Engineer: The target is the outer-membrane lipoprotein carrier protein from Chromatiales. Its site mixes greasy side chains with acids and arginines, so a binder has to cover nonpolar surface without stranding charges. We start with a 94-residue helical minibinder.

Target: MQMVRIGVAVLLWAQSINGVADTAVERLQGVLNGLGSLSAEFVQTRLDLKTGGAVVDAKGQMALQRPNRFRWTYQIPYEQIIVADGERVWFYDIDLEQVSVRSLADSMKDSPAAILVGNEPLAQRFHVTQADTVAEVDWFSLQPKVAEGGYVSLEIGIRGKVLVSLRMVDEFGRHTELKFSSVKRNPTIGADHFTFVPPDGVDVVGMESTN

Starting binder: MERFRRLLNRERRERIREQFEREYDKVIRRLRRRRIRLNEEEFEDMVVRLMIIVLFFEFGLQVLFEGPDDVRDFQQEEFPDLREEVRDDYFRNL

The predicted pose of the binder on its target:
């Protein structure tokens, strides 16, 4: 009689603990899984430690289609296009007429982009907590389980089912923020949008030719 | 950029330098064929953009979350001889 009671109590305790811990990560994962595709305009800013104010680093447009496809177009300060076609990531600087290409897996390793376009469960790589809701934006803090990325934490802002902000925070509290606007959730995007063909006459920095 | 500074070792520095020099030479040859001359600001801008491309090749997508000013500072701090060499080469040969 006592052993049966003990077994039941342990099981209920474990379920309660898992349920609370999984709520934040389950909520964020559910929103991300519901984004089959996304398009938006963005402004990238960083904190200027001298003034305490935000400095605009870049502006442009983005589109993604899960899994592993995106196009990221910078217009300011430089015209640059980054395309993930599902196998490779292409970086094209228009004015330099230079293209660089890497495998998608190597490019995504330790990158915040893996959260947006990848298929890996967040709980495999992050401790996820939910912070305050500010102006109807739900904020999530993601701390990498392995500190090998270029960041100490990520912060993701979600309004309803829509991604509105991504912040990357370093160990000194400095952050880079992508603010998204004109967000379209699950638009139809043609497959050609995520295909890159180097323009004629453009040099391509290939994979390392060490083979 | 602080993360990338800690990841630098002798082999990575040499790969980055070699790749940068290759891409720099390609761009300069193209500019000469087209008779395009860069002023100081345009040249510094080109050098930062080349470093972004090379760092992307070495470190991947997370480099793109760094601003151009941060890449410029990284290049000045970690590759100062490279910047001086290419600047002297370009403006001496105009």
């Amino acid at each position: 009689m006592q052993m049966v009671r003990i077994g039941v109590a342990v099981l209920l305790w474990a379920q309660s603990i898992n349920g609370v811990a999984d709520t934040a990560v389950e909520r964020l994962q559910g929103v991300l899984n519901g984004l089959g595709s996304l398009s938006a305009e963005f402004v990238q800013t960083r904190l200027d430690l001298k003034t305490g104010g935000a400095v605009v680093d870049a502006k442009g447009q983005m589109a993604l289609q899960r899994p592993n496809r995106f196009r990221w177009t910078y217009q300011i300060p430089y015209e640059q296009i980054i395309v993930a076609d599902g196998e490779r990531v292409w970086f094209y600087d228009i004015d330099l007429e230079q293209v660089s290409v890497r495998s998608l897996a190597d490019s995504m390793k330790d990158s915040p982009a893996a959260i947006l376009v990848g298929n890996e469960p967040l709980a495999q790589r992050f401790h996820v907590t939910q912070a305050d809701t500010v102006a109807e934006v739900d904020w999530f803090s993601l701390q990498p389980k392995v500190a090998e990325g270029g960041y100490v934490s990520l912060e993701i802002g979600i309004r309803g089912k829509v991604l509105v902000s991504l912040r990357m925070v370093d160990e000194f509290g400095r952050h880079t923020e992508l603010k998204f606007s004109s967000v379209k959730r699950n638009p139809t995007i043609g497959a050609d949008h995520f295909t890159f063909v180097p323009p004629d006459g453009v040099d391509v920095v290939g994979m390392e030719s060490t083979n | 950029m602080e993360r990338f500074r800690r990841l630098l070792n002798r082999e990575r520095r040499e790969r980055i330098r070699e790749q940068f020099e290759r891409e720099y030479d390609k761009v300069i040859r193209r500019l000469r064929r087209r008779r395009i001359r860069l002023n100081e600001e345009e040249f510094e801008d080109m050098v930062v953009r080349l470093m972004i491309i090379v760092l992307f090749f070495e470190f991947g997508l997370q480099v793109l979350f760094e601003g151009p000013d941060d890449v410029r500072d990284f290049q000045q701090e970690e590759f100062p001889d490279l910047r001086e060499e290419v600047r002297d080469d370009y403006f001496r040969n105009l």

Analyst: All structures and binding effects here, however plausible, are computed rather than measured. Each round is compared with the working design, the best one so far.

Engineer: R49L, in the binder's third helix: keep or toss?

Analyst: Either; predicted binding is about the same, so R49 stays. The arginine forms salt bridges with the target's D93 and D95 and lies against Y78 and L96. Leucine gives up the bridges but retains the nonpolar contacts, which may be the more useful part.

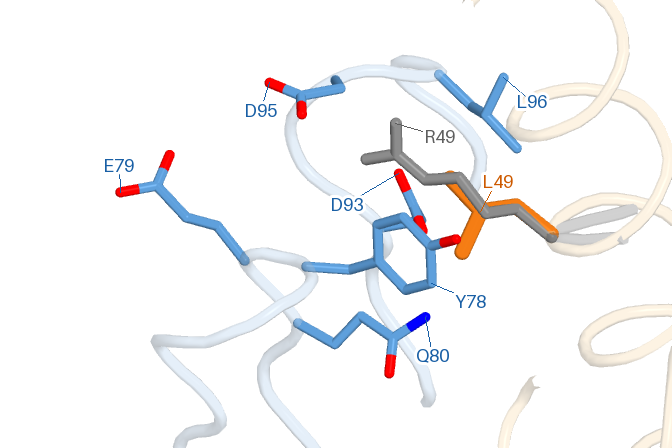
R49L near target Y78, D93, D95 and L96, with the old side chain gray, the new one orange and target residues blue. These views use one predicted model apiece and draw its polar contacts as dashes; some don't hold up in repeat predictions, and the text doesn't count them.

Engineer: Is R3Q, in the first helix, a gain or a loss?

Analyst: A wash, by prediction. Glutamine still rests on the target's loop at G149 and G150, without arginine's hydrogen bond to the G149 backbone. That bond seems dispensable.

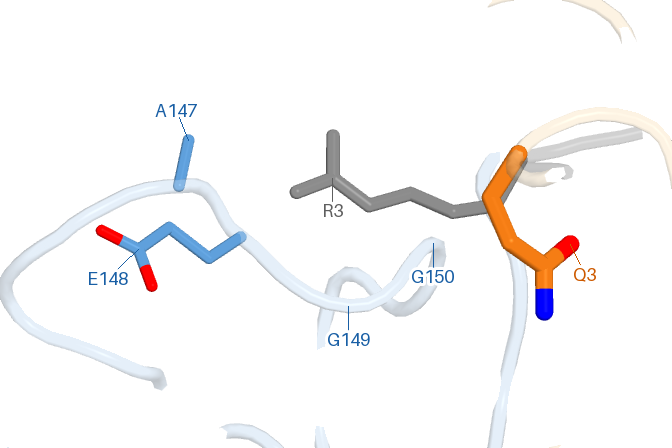
R3Q beside target residues A147 to G150.

Engineer: Does R30L, in the second helix, weaken the interaction?

Analyst: No, the modelled interaction is essentially unaffected. R30 pairs with the target's E97 and hydrogen-bonds to the L96 backbone. Leucine simply leans on both residues, perhaps replacing polar bonds with comparably useful packing.

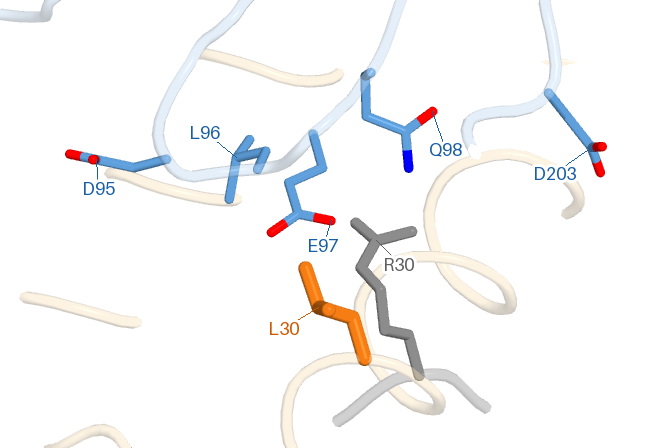
R30L with target L96, E97 and Q98.

Engineer: With R15G+D69L, does the binder become less sticky?

Analyst: No, it is predicted to be about equally sticky. Position 15, in the second helix, has no lasting target contact either way. In the fifth helix, D69L removes a salt bridge to the target's R46, but the binder's neighboring D70 may cover for it.

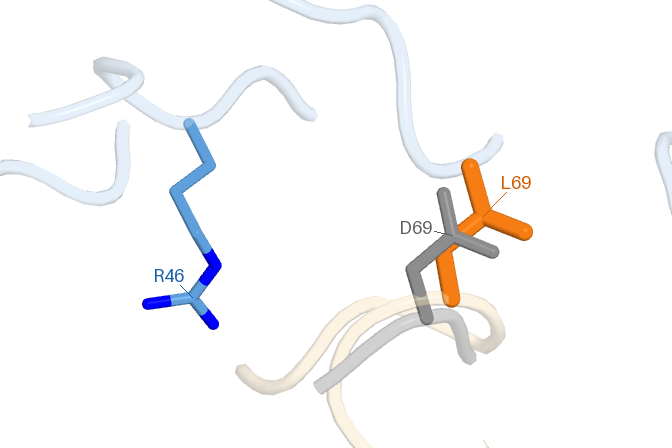
D69L beside target R46.

Engineer: E2D, near the binder's N-terminus: keep or toss?

Analyst: Either; computed binding hardly moves, so E2 stays. The shorter acid still touches the target's F172 and adds a salt bridge with R174. Elsewhere, the binder's L61 loses its backbone hydrogen bond to target S107, possibly offsetting that.

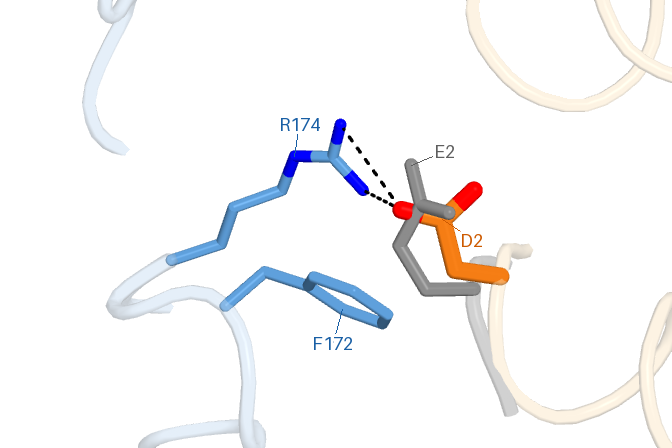
E2D with target F172 and R174.

Engineer: Is F56D+L61D a gain or a loss?

Analyst: A large predicted loss. F56, in the third helix, covers the target's V89 and F91, while L61, in the fourth, sits against F70 and M108. The variant has no reliable bound arrangement, so its contacts can't be read. Burying carboxylates against nonpolar surface is the likely cost, though the blame can't be divided between them.

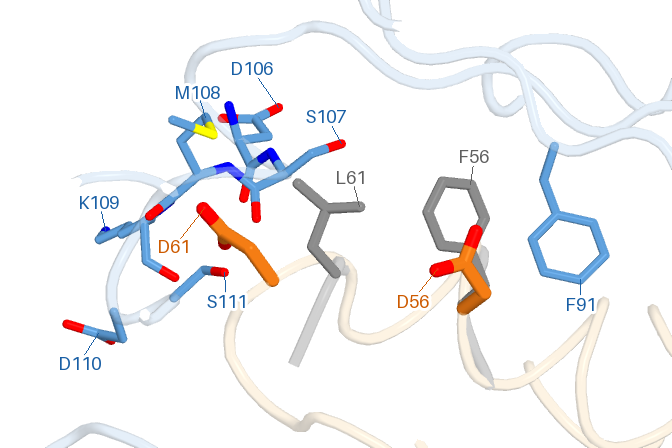
F56D+L61D overlaid on the working design's pose, near target F91 and D106 to S111.

Engineer: Does D70E, in the fifth helix, weaken the interaction?

Analyst: No, the prediction is nearly unchanged. D70 bridges to the target's R46 and R174 but lies near its like-charged D57. Glutamate keeps the R46 bridge and sheds both the R174 attraction and the D57 repulsion, plausibly an even trade.

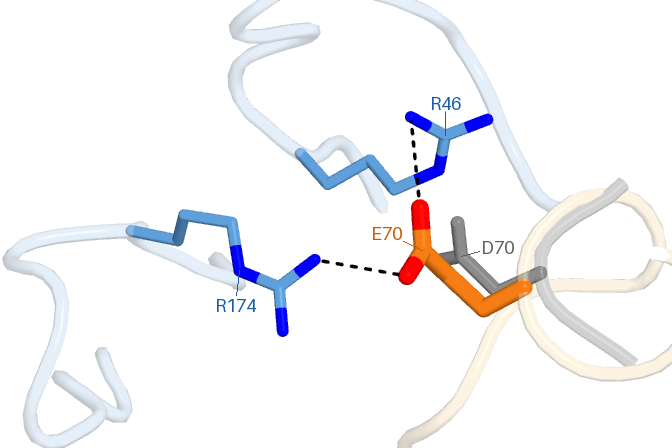
D70E with target R46 and R174.

Engineer: With R3I, does the binder become less sticky?

Analyst: No, expect similar stickiness. Like glutamine, isoleucine lies on the target's G149 and G150 without the hydrogen bond. This glycine-rich loop apparently accepts quite different chemistries. The starting sequence is still the working design.

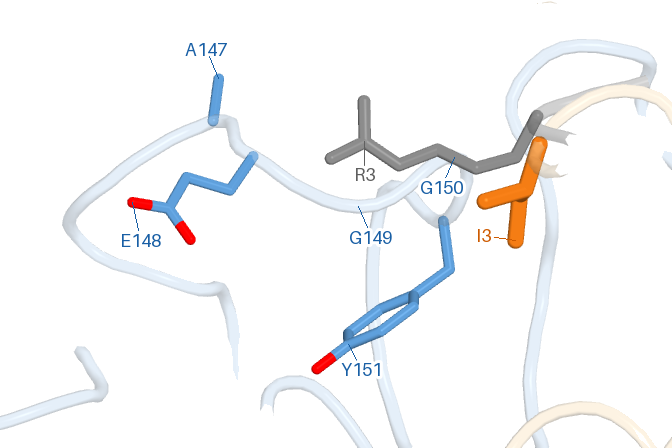
R3I beside target residues A147 to Y151.

Engineer: L61N: keep or toss?

Analyst: Toss; predicted binding worsens. Asparagine adds hydrogen bonding to the target's S107 and stays against M108, but loses leucine's contact with F70. The extra polar bonds apparently don't repay the lost hydrophobic packing.

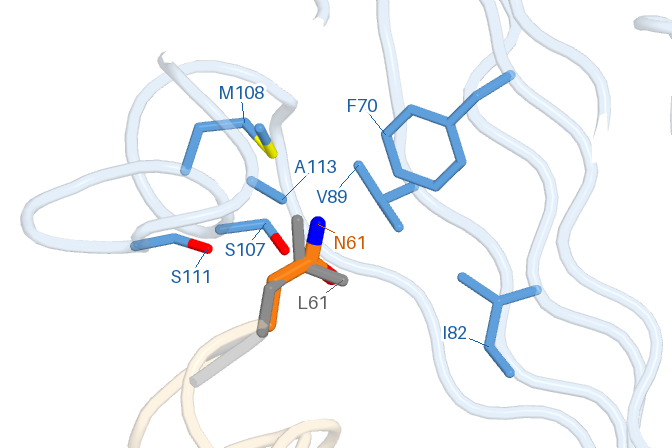
L61N among target F70, S107 and M108.

Engineer: Is G67K, in the loop before the fifth helix, a gain or a loss?

Analyst: A loss, as modelled. Glycine only grazes the target's D57, whereas lysine lies against R46, another positive side chain. The binder's L64 also loses its backbone hydrogen bond to target Q44, and its P68 leaves target P77. The loop may need glycine's small size or backbone freedom.

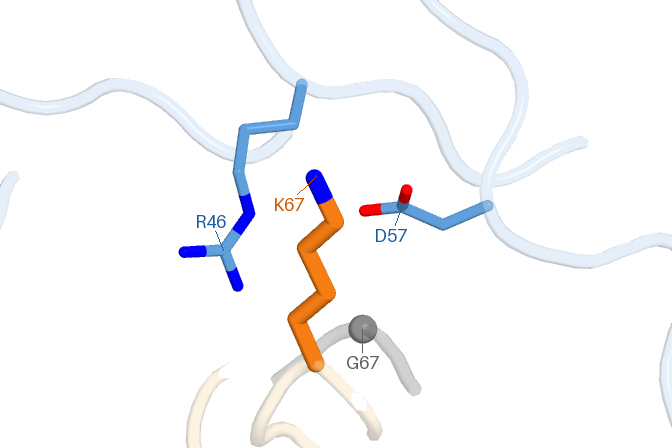
G67K with target R46 and D57.

Engineer: Does E2R+D70S weaken the interaction?

Analyst: No, it is computed to be about the same. R2 still touches the target's F172, now with the like-charged R174 nearby. S70 gives up the salt bridges to target R46 and R174 but escapes the D57 repulsion. Neither acid looks essential.

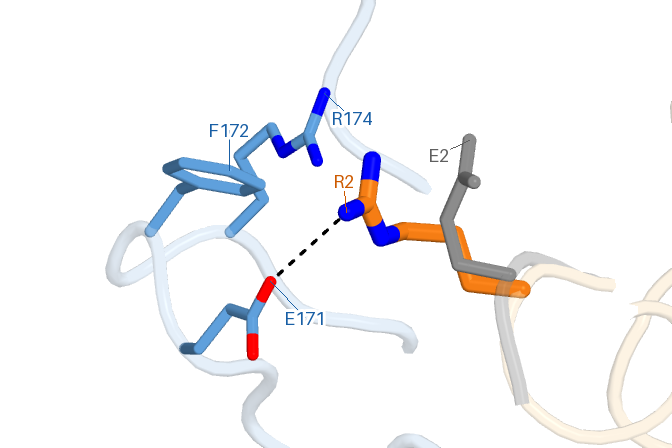
E2R near target E171, F172 and R174.

Engineer: With F56A+F57M, both in the third helix, does the binder become less sticky?

Analyst: Yes, it is predicted to be less sticky. Alanine retains contact with the target's F91 but loses V89, S100 and R102. Methionine trades much of F57's contact with the target's V205 to E208 stretch for S100 and R102. The binder's I52 also leaves F91. Thinner coverage of these strands could explain it, but neither substitution is isolated.

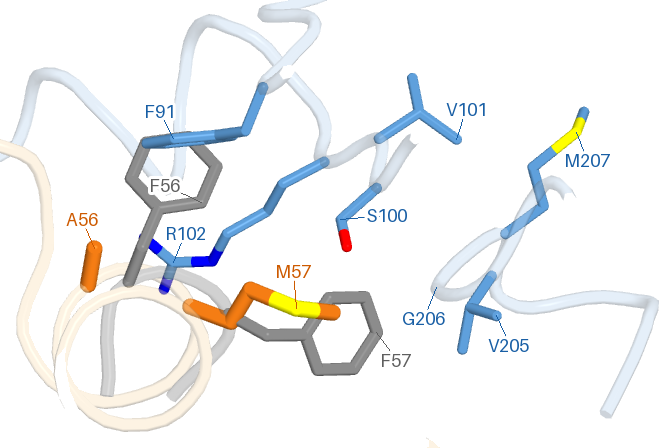
F56A+F57M with target F91, S100, R102 and V205 to M207.

Engineer: E66Y, in the loop after the fourth helix: keep or toss?

Analyst: Keep; predicted binding improves, and this becomes the working design. Glutamate merely brushes the target's Q44. Tyrosine hydrogen-bonds to D170 and lies against R174, a neighborhood that seems to suit a flat ring with a hydroxyl tip. The binder's R3 also gains a salt bridge to target E171, while its D70 loses the one to R46.

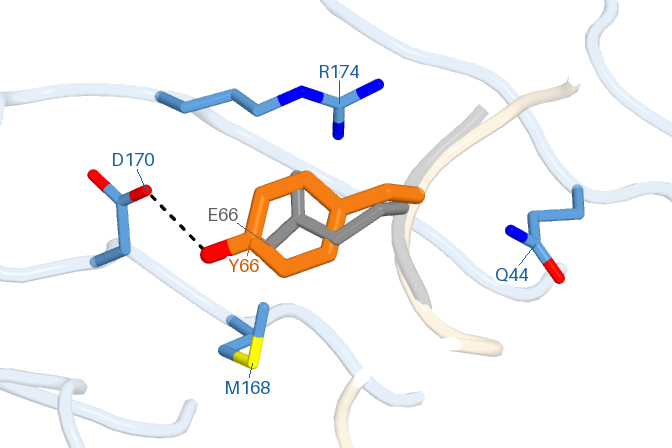
E66Y with target Q44, M168, D170 and R174.

Engineer: Is L61F+Y66M a gain or a loss?

Analyst: Neither, by prediction, so L61 and Y66 stay. Phenylalanine keeps the target's F70 and M108 and reaches W72 and A113, while methionine abandons D170 and R174. Added packing at 61 might offset a loss at 66, but the whole binder shifts, which makes that uncertain.

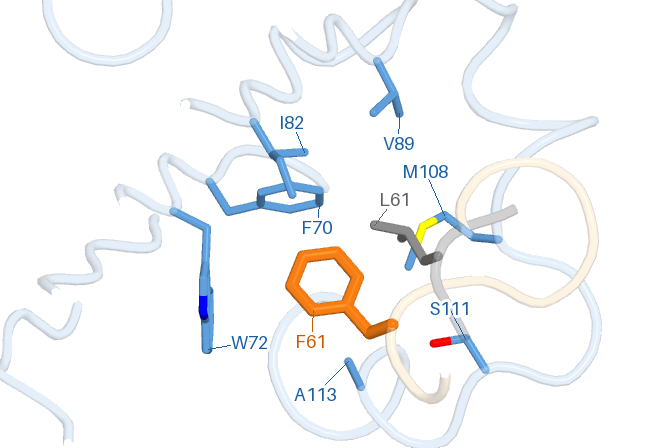
L61F among target F70, W72, M108 and A113.

Engineer: Does F56N weaken the interaction?

Analyst: No, modelled binding is about level, and F56 stays. Asparagine touches only the target's F91, much as alanine does, losing V89, S100 and R102. New hydrogen bonds from the binder's E23 to target S100 and from its V27 backbone to Q98 may compensate. However, the alanine variant gains similar bonds, so the contacts don't fully explain this tolerance.

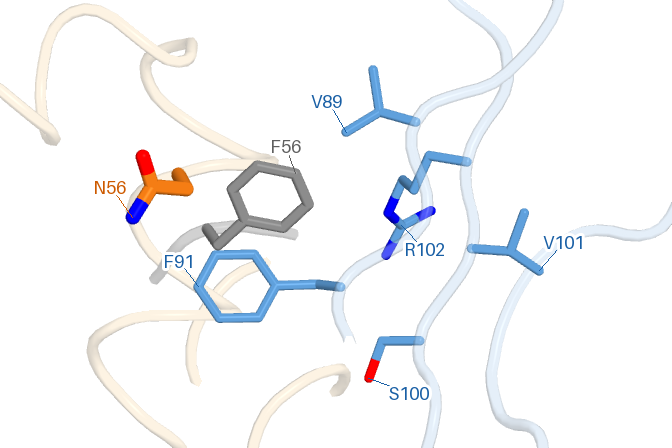
F56N with target V89, F91 and S100 to R102.

Engineer: With F56W, does the binder become less sticky?

Analyst: Yes, expect it to be less sticky. Tryptophan keeps the target's V89 and F91 and reaches F70 and I82, but leaves S100 and R102. The binder's F57 also comes off target V205, and its R3 loses the E171 bridge. The larger ring may disturb the fit; extra hydrophobic bulk is no guarantee of a gain.

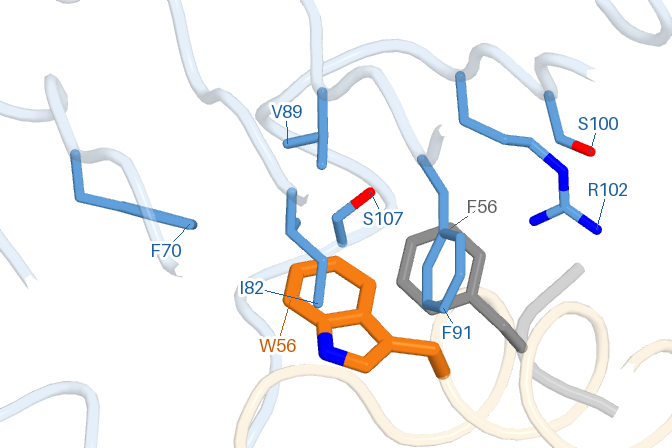
F56W among target F70, I82, V89, F91, S100 and R102.

Engineer: R3Y+F57M: keep or toss?

Analyst: Keep; computed binding improves, and both join E66Y in the working design. Tyrosine retains the hydrogen bond that R3 now makes to the target's E148 backbone and lies over G149 and G150, giving up E171 and F172. Methionine moves from target V205 onto the strand at S100, V101 and R102, and the binder's Y66 picks up target M168. A ring against glycines and a flexible chain along a strand both plausibly fit well, but neither substitution can take the credit alone.

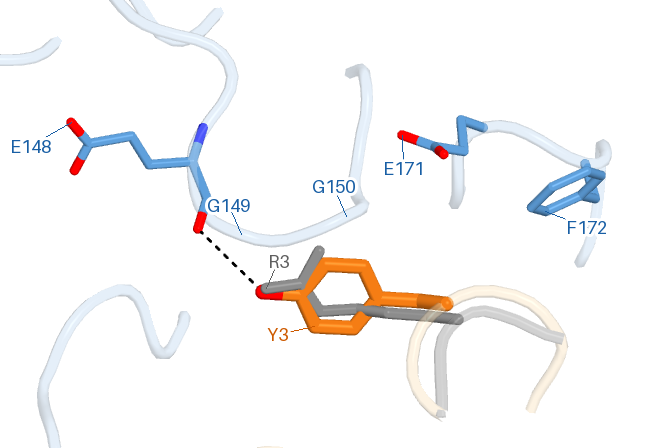
R3Y with target E148 to G150, E171 and F172.

Engineer: Is Q62G+G67A a gain or a loss?

Analyst: A predicted loss. Q62, in the fourth helix, hydrogen-bonds to the target's G149 backbone, whereas glycine only skims S111. Alanine at 67 presses on target D57, and the neighboring binder residue Y66 loses D170 and R174. A looser helix or a reshaped loop could be responsible; the pair doesn't show which.

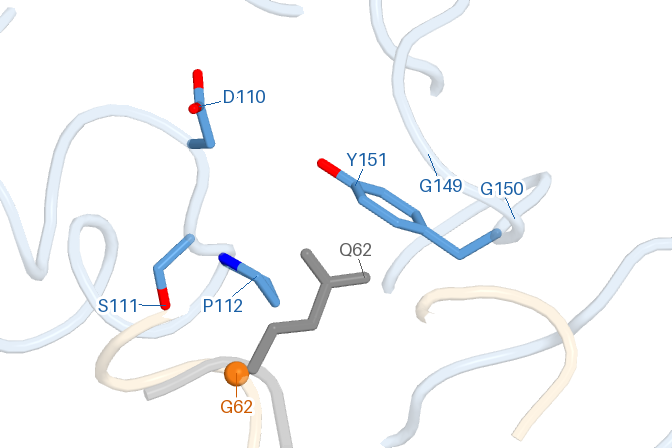
Q62G near target D110 to P112 and G149 to Y151.

Engineer: Which design comes out best overall?

Analyst: The one carrying R3Y+F57M+E66Y. It is predicted to bind far better than the start, with a confidently modelled interface.

Final binder: MEYFRRLLNRERRERIREQFEREYDKVIRRLRRRRIRLNEEEFEDMVVRLMIIVLFMEFGLQVLFYGPDDVRDFQQEEFPDLREEVRDDYFRNL

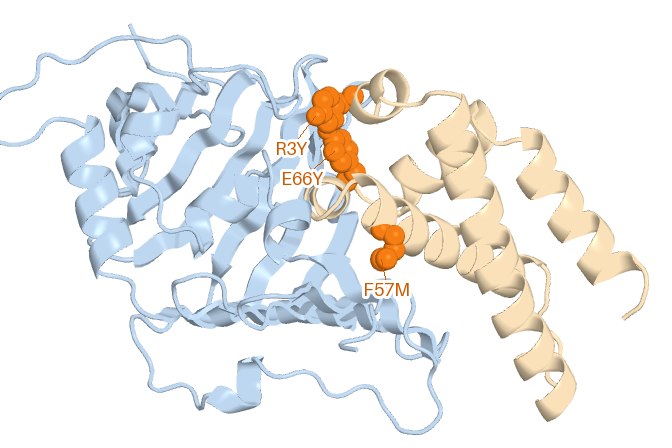
The final complex, with the target pale blue, the binder pale orange and side chains that differ from the start as orange spheres.

Engineer: What does this target want from a binder?

Analyst: The predictions favor a nonpolar center supplied by the third and fourth helices. Binder I52, I53 and F56 cover the target's F91, L61 meets its F70 and M108, and F65 sits among its P112, L166, M168 and L178. Of these, only 56 and 61 are varied. Position 61 favors a hydrophobic side chain: leucine, or possibly phenylalanine. Position 56 takes phenylalanine and tolerates asparagine.

Around that center, the predictions favor tyrosine at binder position 66, facing the target's D170 and R174. They also favor tyrosine at 3, over the target's glycine loop, together with methionine at 57, along its S100 to R102 strand. Binder G67 is best retained, and probably Q62 too. The charges at binder positions 2, 3, 30, 49, 69 and 70 each look replaceable.

The predictions argue against aspartates at 56 and 61 together, asparagine at 61, tryptophan at 56, alanine at 56 paired with methionine at 57, and lysine at 67.